# Mutations at a nanobody interface with LolB

The nanobody covers a largely hydrophobic surface of the outer-membrane lipoprotein LolB from Marinobacterium, formed by several strands, neighbouring loops and a short helical stretch.

Target sequence: MRGLLLLAALLLSACSTLQPPSQAPEGSLRGSLGDDWQFEGKAGIRQGEHANSANVDWEQQGDHFDIRLSGPLGQGGMQIVGDDTGVTMQVSGEPEPYQADTPEAVMQQALGWHLPVSQARYWVQGRPDPNIPYQLLSDTEGFEQSGWRIEIQRMTPINENLVLPGRLEFRYSDLSIRLVIRNWIPAD

Starting nanobody: QVQLQESGGGLVQAGSSLRLACAATGSISEFSAIGWYRQAPGKQRGMVAIIGNNGDTNYADSVKGRFTISRDNAKNTVYLQMNSLKPEDTATYYCHAMRLDFGSGFLSVSAYWGQGTQVTVSS

Modelled complex:
């Protein structure tokens, strides 16, 4: 049985080398809302031993976005608004907004996190950013992109050609974010 | 009741160096981000340098290569080393800290500002 443990370790290594390359089959995607949409939901945020939640309202209109994070009664939150030319973050209780060139930069200034918000606009729809390499997960529905693991935990039919997530989990290092989407509001 | 106190400002000639310090009454490890903003007369307050709890730094383009932010957790102090100072660096410099508090199941984002210290760079 000593050689069985070594053989199991080798088999696990061989399985990881047999995983599909970054060009996963395109047929795993189930449509998209394009560039114009809104959702309302709740994010459960866990980092280390701390666990918290925030209400999320994300509106996307072309490259323009408006993301609001708040507590249960709308208190203590922040709003990030921008496009490809610049980003503004308003923090509750602050008289002046924060400015940066990208949503990633303003999030780093506020939270110290490397959160790739520009890719996450695709992730919330259950698909990777098509311009960045990714790998499909082998044991559950989802993918890895930019060091993040995205698990799709519930899909909700929107219409006959469109199925979108109702629950996802994003993981990076000791940070996990579980997003429960209550409403998708497609553009006209 | 977090308090931030700046020191090290003054009047210097162009090309000189200054070192600003920001002392906190609490542990600086509790902040998600801490660093420096500046405001010149008639201008909006702008980011200069920020250091995150994980040690990552971010600098305004106008100061890259000349300014260095650092932290000393044991002294609860953040420093801004300003080299090769230019008249354009003249401003009031503010220590700024951001705390992301997830206690009690709520997201709470809190910003803290120092009183400011004047830096004047004459040509």
């Amino acid at each position: 049985m000593r050689g069985l443990l070594l053989l199991a370790a080798l088999l696990l290594s061989a399985c990881s080398t047999l995983q599909p390359p970054s060009q996963a089959p395109e047929g795993s995607l189930r449509g998209s809302l394009g560039d114009d949409w809104q959702f309302e939901g709740k994010a459960g945020i866990r980092q280390g031993e701390h666990a918290n939640s925030a209400n999320v309202d994300w509106e996307q209109q072309g490259d323009h976005f408006d993301i609001r994070l708040s507590g249960p009664l709308g208190q203590g939150g922040m709003q990030i608004v921008g496009d490809d030319t610049g980003v503004t973050m308003q923090v509750s209780g602050e008289p002046e907004p924060y400015q940066a060139d990208t949503p990633e930069a303003v999030m780093q200034q506020a939270l110290g996190w490397h959160l790739p918000v520009s890719q996450a606009r695709y992730w919330v729809q259950g698909r990777p950013d098509p311009n960045i390499p990714y790998q499909l997960l082998s044991d559950t529905e989802g993918f890895e992109q930019s060091g993040w693991r995205i698990e799709i935990q519930r899909m909700t039919p929107i219409n006959e050609n469109l199925v979108l997530p109702g629950r996802l989990e994003f993981r990076y290092s000791d940070l996990s974010i579980r997003l429960v989407i209550r409403n998708w509001i497609p553009a006209d | 009741q977090v308090q931030l106190q700046e020191s090290g400002g003054g009047l210097v000639q162009a090309g000189s160096s200054l070192r600003l310090a920001c002392a906190a009454t609490g542990s600086i490890s509790e902040f998600s981000a801490i660093g420096w903003y500046r405001q010149a007369p008639g201008k909006q307050r702008g980011m200069v340098a920020i250091i995150g709890n994980n040690g990552d730094t971010n600098y305004a383009d106008s100061v890259k290569g000349r300014f260095t932010i650092s932290r000393d957790n044991a002294k609860n102090t953040v420093y801004l080393q300003m080299n090769s100072l230019k008249p354009e660096d003249t401003a009031t410099y503010y220590c700024h800290a951001m705390r992301l508090d997830f206690g009690s199941g709520f997201l709470s984002v809190s910003a803290y500002w120092g009183q400011g210290t004047q830096v004047t760079v004459s040509s």

Numbering is sequential along each chain, not by an antibody scheme. Initially, CDR3 lies along target Asn52 to Ala54 and reaches Leu69, Pro72 and Leu111, while the framework meets target Glu94, Tyr98 and Gln109. All structures and outcomes are computed, with none measured experimentally. Each variant mutates the binder and is compared with the parent, the best design so far.

## 1. Phe102Tyr

Binder Phe102, in CDR3, rests against target Asn52. Mutating it to tyrosine gives a predicted gain, and this variant becomes the parent. The ring now meets target His50, and binder Ser32 and Ala33 pick up contacts with target Gln109. A hydroxyl may suit this polar edge, although it forms no evident hydrogen bond here.

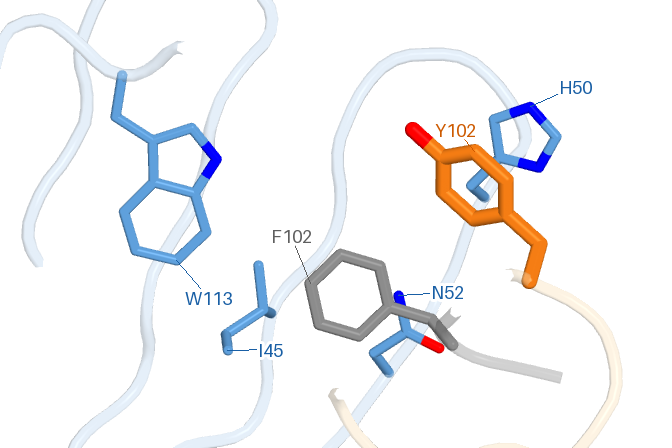
Phe102Tyr beside target Ile45, His50, Asn52 and Trp113, with the old side chain gray, the new one orange and target residues blue. The close-ups each come from a single predicted structure, whose polar contacts are dashed; only those that persist from model to model count as bonds in the text.

## 2. Tyr59Phe and Val109Ser

Binder Tyr59, in CDR2, has no steady target contact, while Val109, in CDR3, lies against target Met78. The variant underperforms badly in silico. Ser109 only grazes target Met78, Val91 and Ala110, and Phe59 hardly reaches target Asp101. A small polar residue probably suits the nonpolar patch poorly, but neither mutation is tested alone.

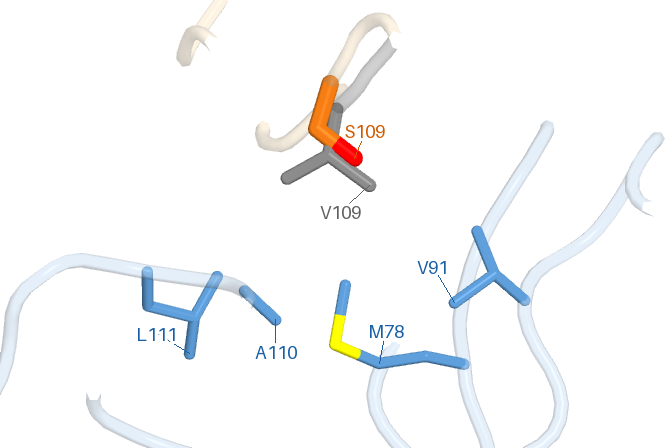
Val109Ser with target Met78, Val91, Ala110 and Leu111.

## 3. Ile34Gln and Gly105Gln

Binder Ile34, in CDR1, brushes target Gln109, and Gly105, in CDR3, pairs backbone to backbone with target Ser53. The variant is predicted to bind worse. Gln34 makes no lasting contact, and Gln105 keeps a hydrogen bond to Ser53 but loses the backbone pairing. Glycine may permit a conformation that glutamine resists, though position 34 could also be responsible.

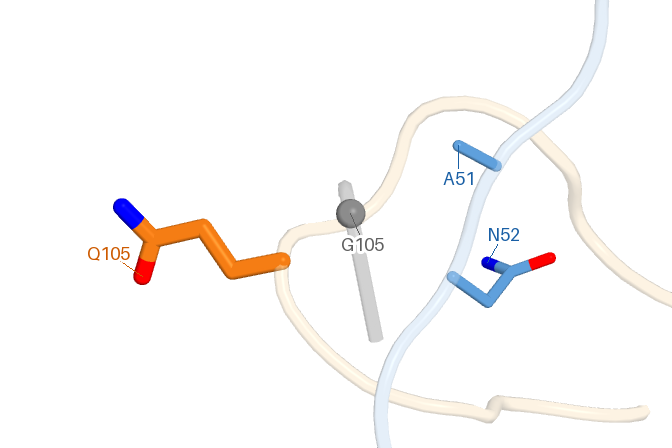
Gly105Gln near target Ala51 and Asn52.

## 4. Ala33Asp and Gly105Tyr

Binder Ala33, in CDR1, contacts target Gln109 and hydrogen-bonds to it through its backbone, while Gly105 pairs with target Ser53. The result is a large predicted loss, with no reliable binding pose. A charge beside the helix or a bulky ring at the paired strand could be the cause, but no contacts are available to check either idea.

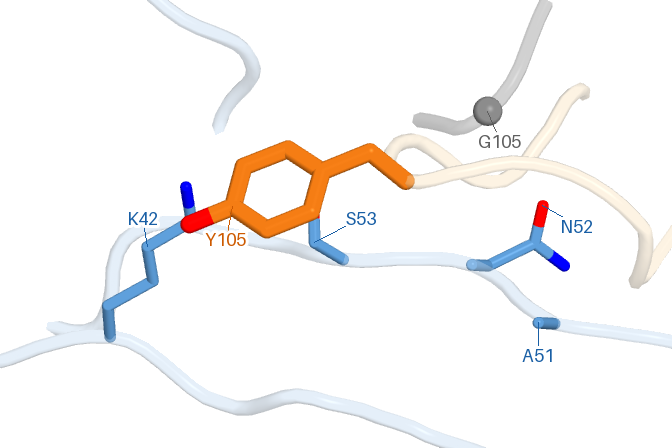
Gly105Tyr laid onto the parent's pose, with target Lys42, Ala51, Asn52 and Ser53.

## 5. Asp56Leu

The backbone of binder Asp56, in CDR2, hydrogen-bonds to target Gln108. Leucine leaves predicted binding essentially unchanged, and the parent stays. The bond persists, as expected for a contact that does not use the side chain.

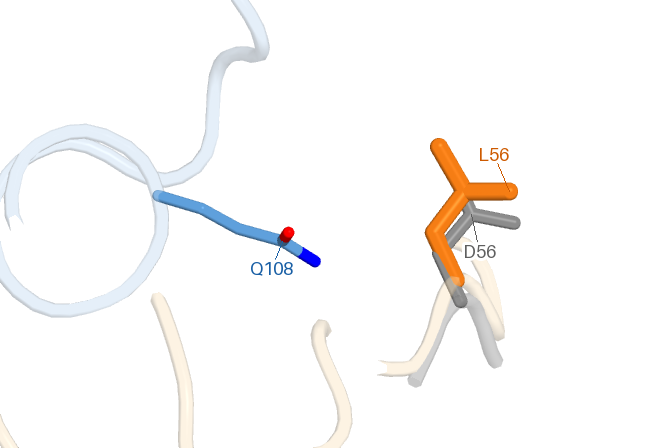
Asp56Leu beside target Gln108.

## 6. Leu100Tyr and Leu107Phe

In CDR3, binder Leu100 only skims target Leu111, while Leu107 sits against target Ile45, Ala54 and Leu111 and pairs with the Ser53 backbone. The variant outperforms the parent in silico and replaces it.

Tyr100 hydrogen-bonds to target Asn52 and lies against that residue, Leu111 and Trp113. Phe107 keeps the pairing and trades Ile45 for target Leu69, Ser70, Gly77 and Met78. Nearby, binder Tyr102 gains a hydrogen bond to target Gln47. The rings probably fill this hydrophobic surface more completely, although their contributions cannot be separated.

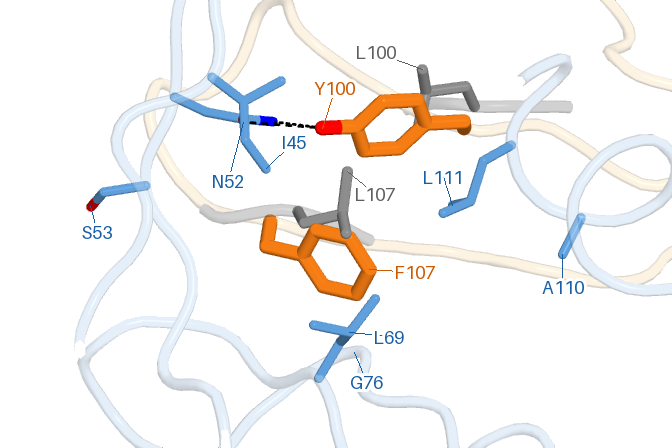
Leu100Tyr and Leu107Phe among target Ile45, Asn52, Ser53, Leu69 and Leu111.

## 7. Ser32Thr and His96Arg

Binder Ser32, in CDR1, hydrogen-bonds to the backbone of target Gln109 and Ala110 and touches Leu111. His96, in CDR3, rests on target Tyr98 and hydrogen-bonds to it. The variant is predicted to bind far worse, and its placement is uncertain. An added methyl at the helix or a long, charged side chain at Tyr98 might disrupt these close fits.

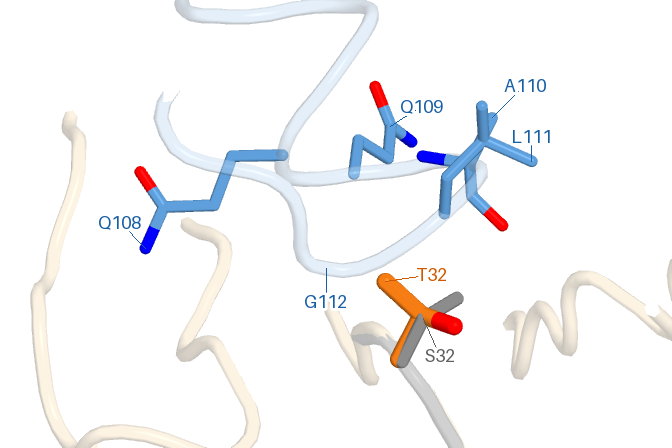
Ser32Thr laid onto the parent's pose, beside target Gln108 to Gly112.

## 8. Ser108Tyr

Binder Ser108, in CDR3, makes only glancing contact with target Gly76. A large predicted loss follows the mutation. The tyrosine settles against Gly76, but binder Met98 loses target Met89 and Gln109, and Tyr100 swaps its hydrogen bond from target Asn52 to Trp113. The ring may displace the loop, so added local contact need not help.

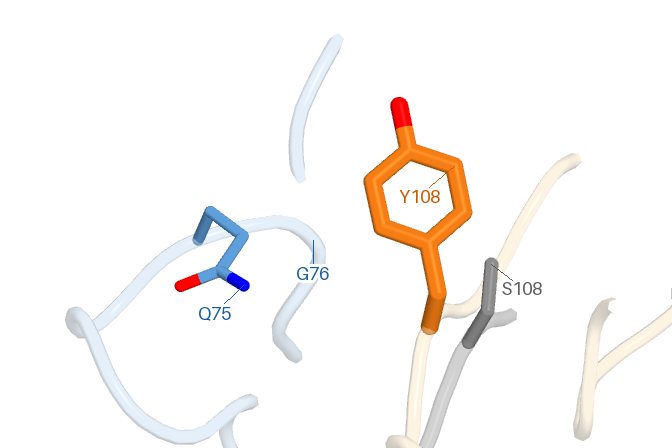
Ser108Tyr beside target Gln75 and Gly76.

## 9. Asp56Leu and Phe107Met

Binder Asp56 now scarcely reaches target Gln108, whereas Phe107 covers target Ala54, Leu69, Ser70, Gly77, Met78 and Leu111. In silico, the variant underperforms by a wide margin. Leu56 has no stable contact, and Met107 retains just Ala54, Leu69 and the Ser53 pairing. Since Asp56Leu alone was neutral in an earlier parent, losing the broad ring is the likelier cause.

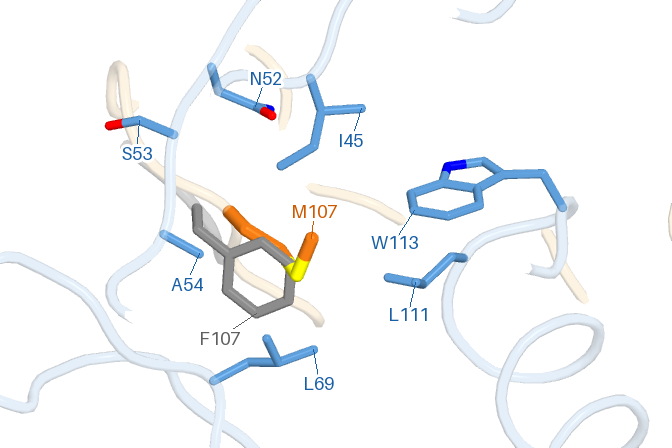
Phe107Met with target Ser53, Ala54, Leu69 and Leu111.

## 10. Ala33Ser and Phe106Tyr

Binder Ala33 touches target Gln109, while Phe106, in CDR3, lies on target Pro72 and bonds through its backbone to Asn52. The variant is predicted to bind better and becomes the parent. Ser33 adds a hydrogen bond to the backbone of target Gln109, and Tyr106 keeps its contacts while also covering target Gly71. Either the small hydroxyl at the helix or the wider loop coverage could explain the gain.

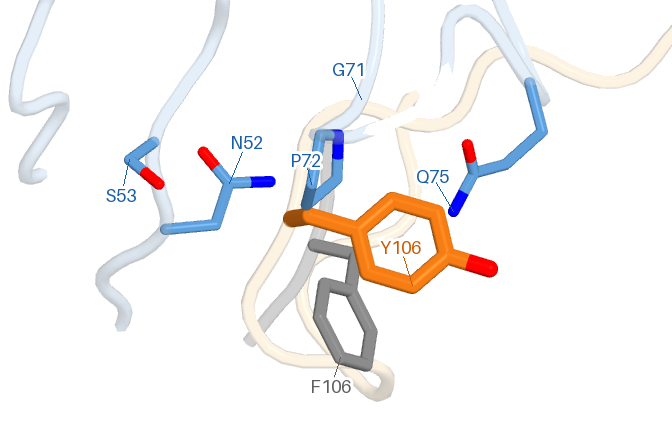
Phe106Tyr with target Asn52, Ser53, Gly71, Pro72 and Gln75.

## 11. Phe107Arg

Binder Phe107 spans the patch around target Leu69, Met78 and Leu111 and pairs with Ser53. Arginine produces a large predicted loss. The packing and pairing disappear, leaving faint contact with target Ser53, Ser70, Gly71 and Gln75. A charged side chain is probably costly to bury here.

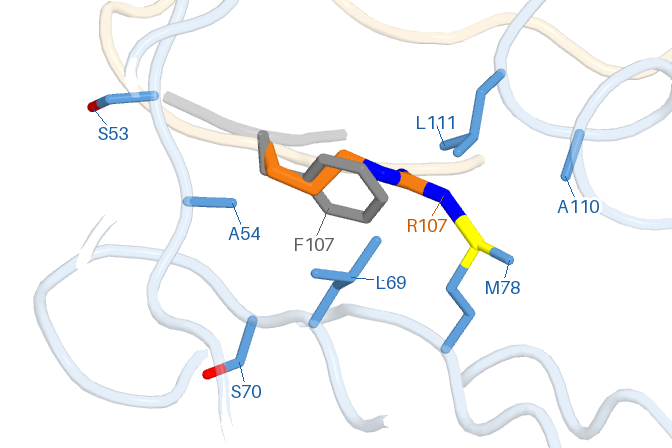
Phe107Arg with target Ser53, Leu69, Ser70, Met78 and Leu111.

## 12. Tyr100Phe

Binder Tyr100 contacts target Ile45, Leu111 and Trp113 and hydrogen-bonds to Asn52. The variant performs about as well in silico, so tyrosine is retained. Phe100 loses Asn52 but keeps the hydrophobic partners, suggesting that the ring matters more than its hydroxyl.

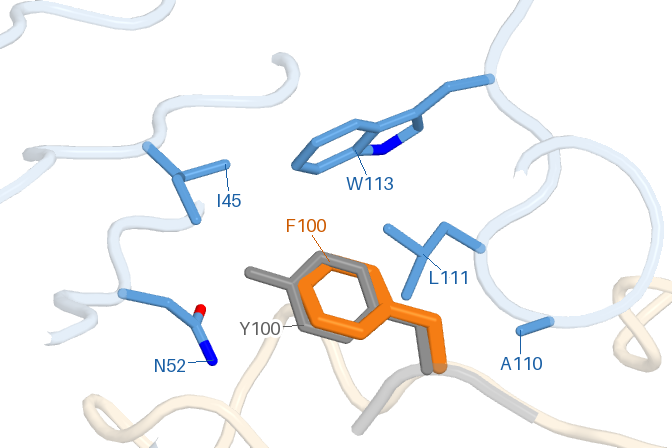
Tyr100Phe among target Ile45, Asn52, Leu111 and Trp113.

## 13. Arg99Lys

Binder Arg99, in CDR3, has marginal contact with target Ala110. No appreciable change is predicted, and the parent is kept. Lysine is equally peripheral and preserves the charge, which may explain the tolerance, although binder Asp101 loses its backbone bond to target Asn52.

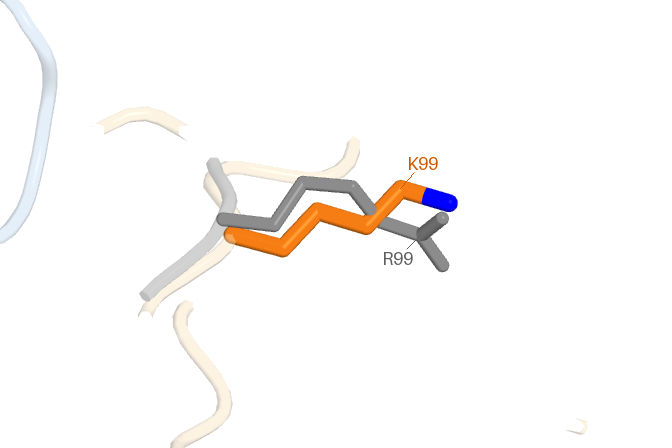
Arg99Lys, with no target residue close enough to be drawn.

## 14. Tyr102Ile and Phe107Tyr

Binder Tyr102 hydrogen-bonds to target Gln47 and contacts Ile45 and His50 to Asn52, while Phe107 occupies the patch at target Leu69 and Met78. Together the mutations give a predicted loss. Ile102 keeps only target His50 and Ala51, and Tyr107 loses Gly77, Met78 and the Ser53 pairing. Shorter reach at 102 or a poorly accommodated hydroxyl at 107 may be responsible.

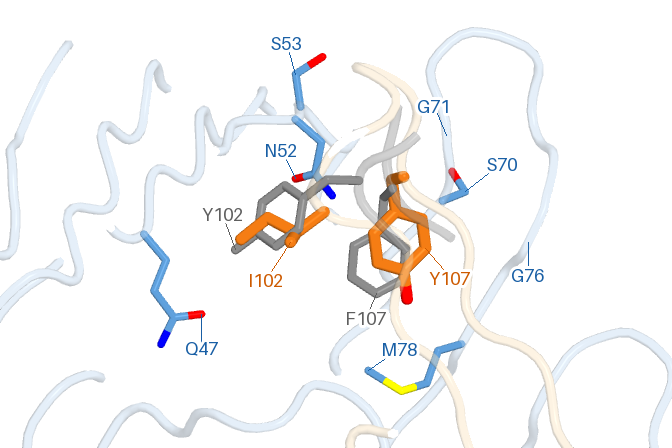
Tyr102Ile and Phe107Tyr with target Gln47, Asn52, Ser53, Ser70 and Met78.

## 15. Ser33Thr and Tyr100Trp

Binder Ser33 touches and hydrogen-bonds to target Gln109, and Tyr100 sits among target Ile45, Asn52, Leu111 and Trp113. The variant is predicted to bind much worse. Thr33 keeps the bond without the packing, Trp100 loses target Asn52, and binder Met98 leaves target Met89 and Gln109. Because Phe100 loses Asn52 at no clear cost, extra bulk at either position is the more plausible explanation.

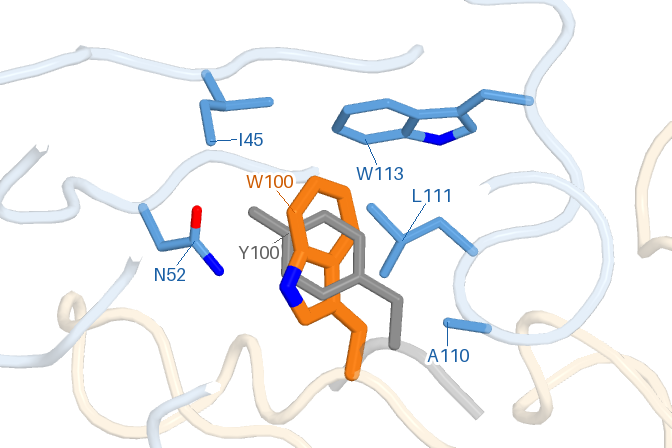
Tyr100Trp among target Ile45, Asn52, Leu111 and Trp113.

## 16. Ala111Asn

Binder Ala111, in CDR3, rests against target Glu94. With asparagine, the design underperforms severely in silico and has no dependable pose. The site may lack room for a larger polar side chain, but no contacts confirm this.

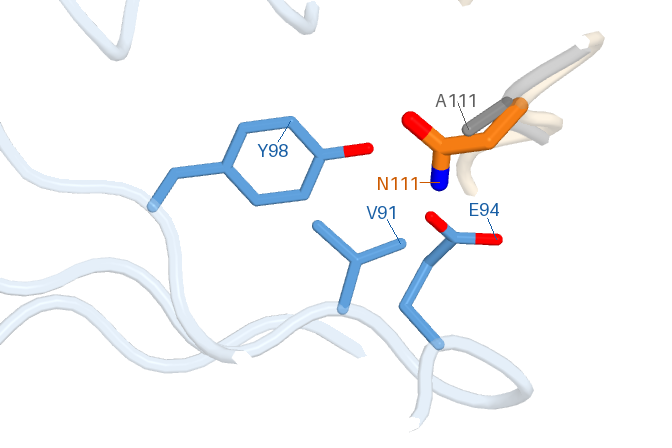
Ala111Asn laid onto the parent's pose, with target Val91, Glu94 and Tyr98.

## The resulting design and the target's preferences

Variant 10 is the best overall, carrying Ala33Ser, Leu100Tyr, Phe102Tyr, Phe106Tyr and Leu107Phe. It has a confidently modelled interface and a large predicted gain over the start.

Final nanobody: QVQLQESGGGLVQAGSSLRLACAATGSISEFSSIGWYRQAPGKQRGMVAIIGNNGDTNYADSVKGRFTISRDNAKNTVYLQMNSLKPEDTATYYCHAMRYDYGSGYFSVSAYWGQGTQVTVSS

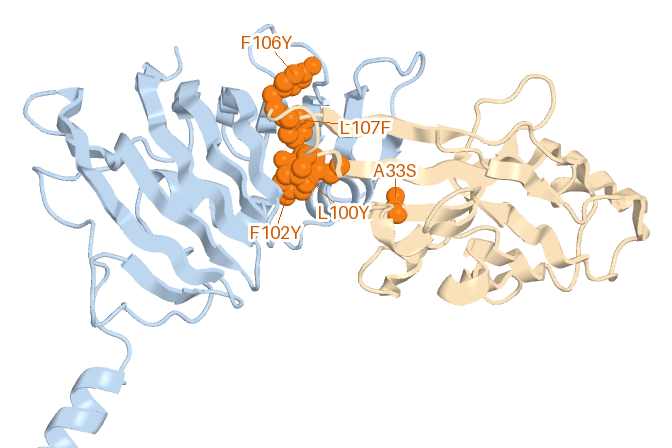
The final complex, with the target pale blue, the binder pale orange and the mutated side chains as orange spheres.

The predictions favor an aromatic CDR3 whose backbone pairs with target Ser53. Binder position 107 prefers phenylalanine over the patch at target Leu69, Met78 and Leu111, and position 100 accepts tyrosine or phenylalanine against target Ile45, Leu111 and Trp113. Tyrosine suits position 102 near target Gln47 and His50, and fits position 106 over target Pro72.

Around this core, the favored design has serines at 32 and 33 bonding to the target's helical backbone, His96 on target Tyr98, Met98 against target Met89 and Val91, Gly105 at the paired strand and Val109. Evidence for these is indirect or comes from paired mutations. Binder positions 56 and 99 tolerate the replacements tried. The predictions most clearly disfavor a charged or flexible side chain at 107, a bulky ring at 108 and asparagine in place of the small alanine at 111.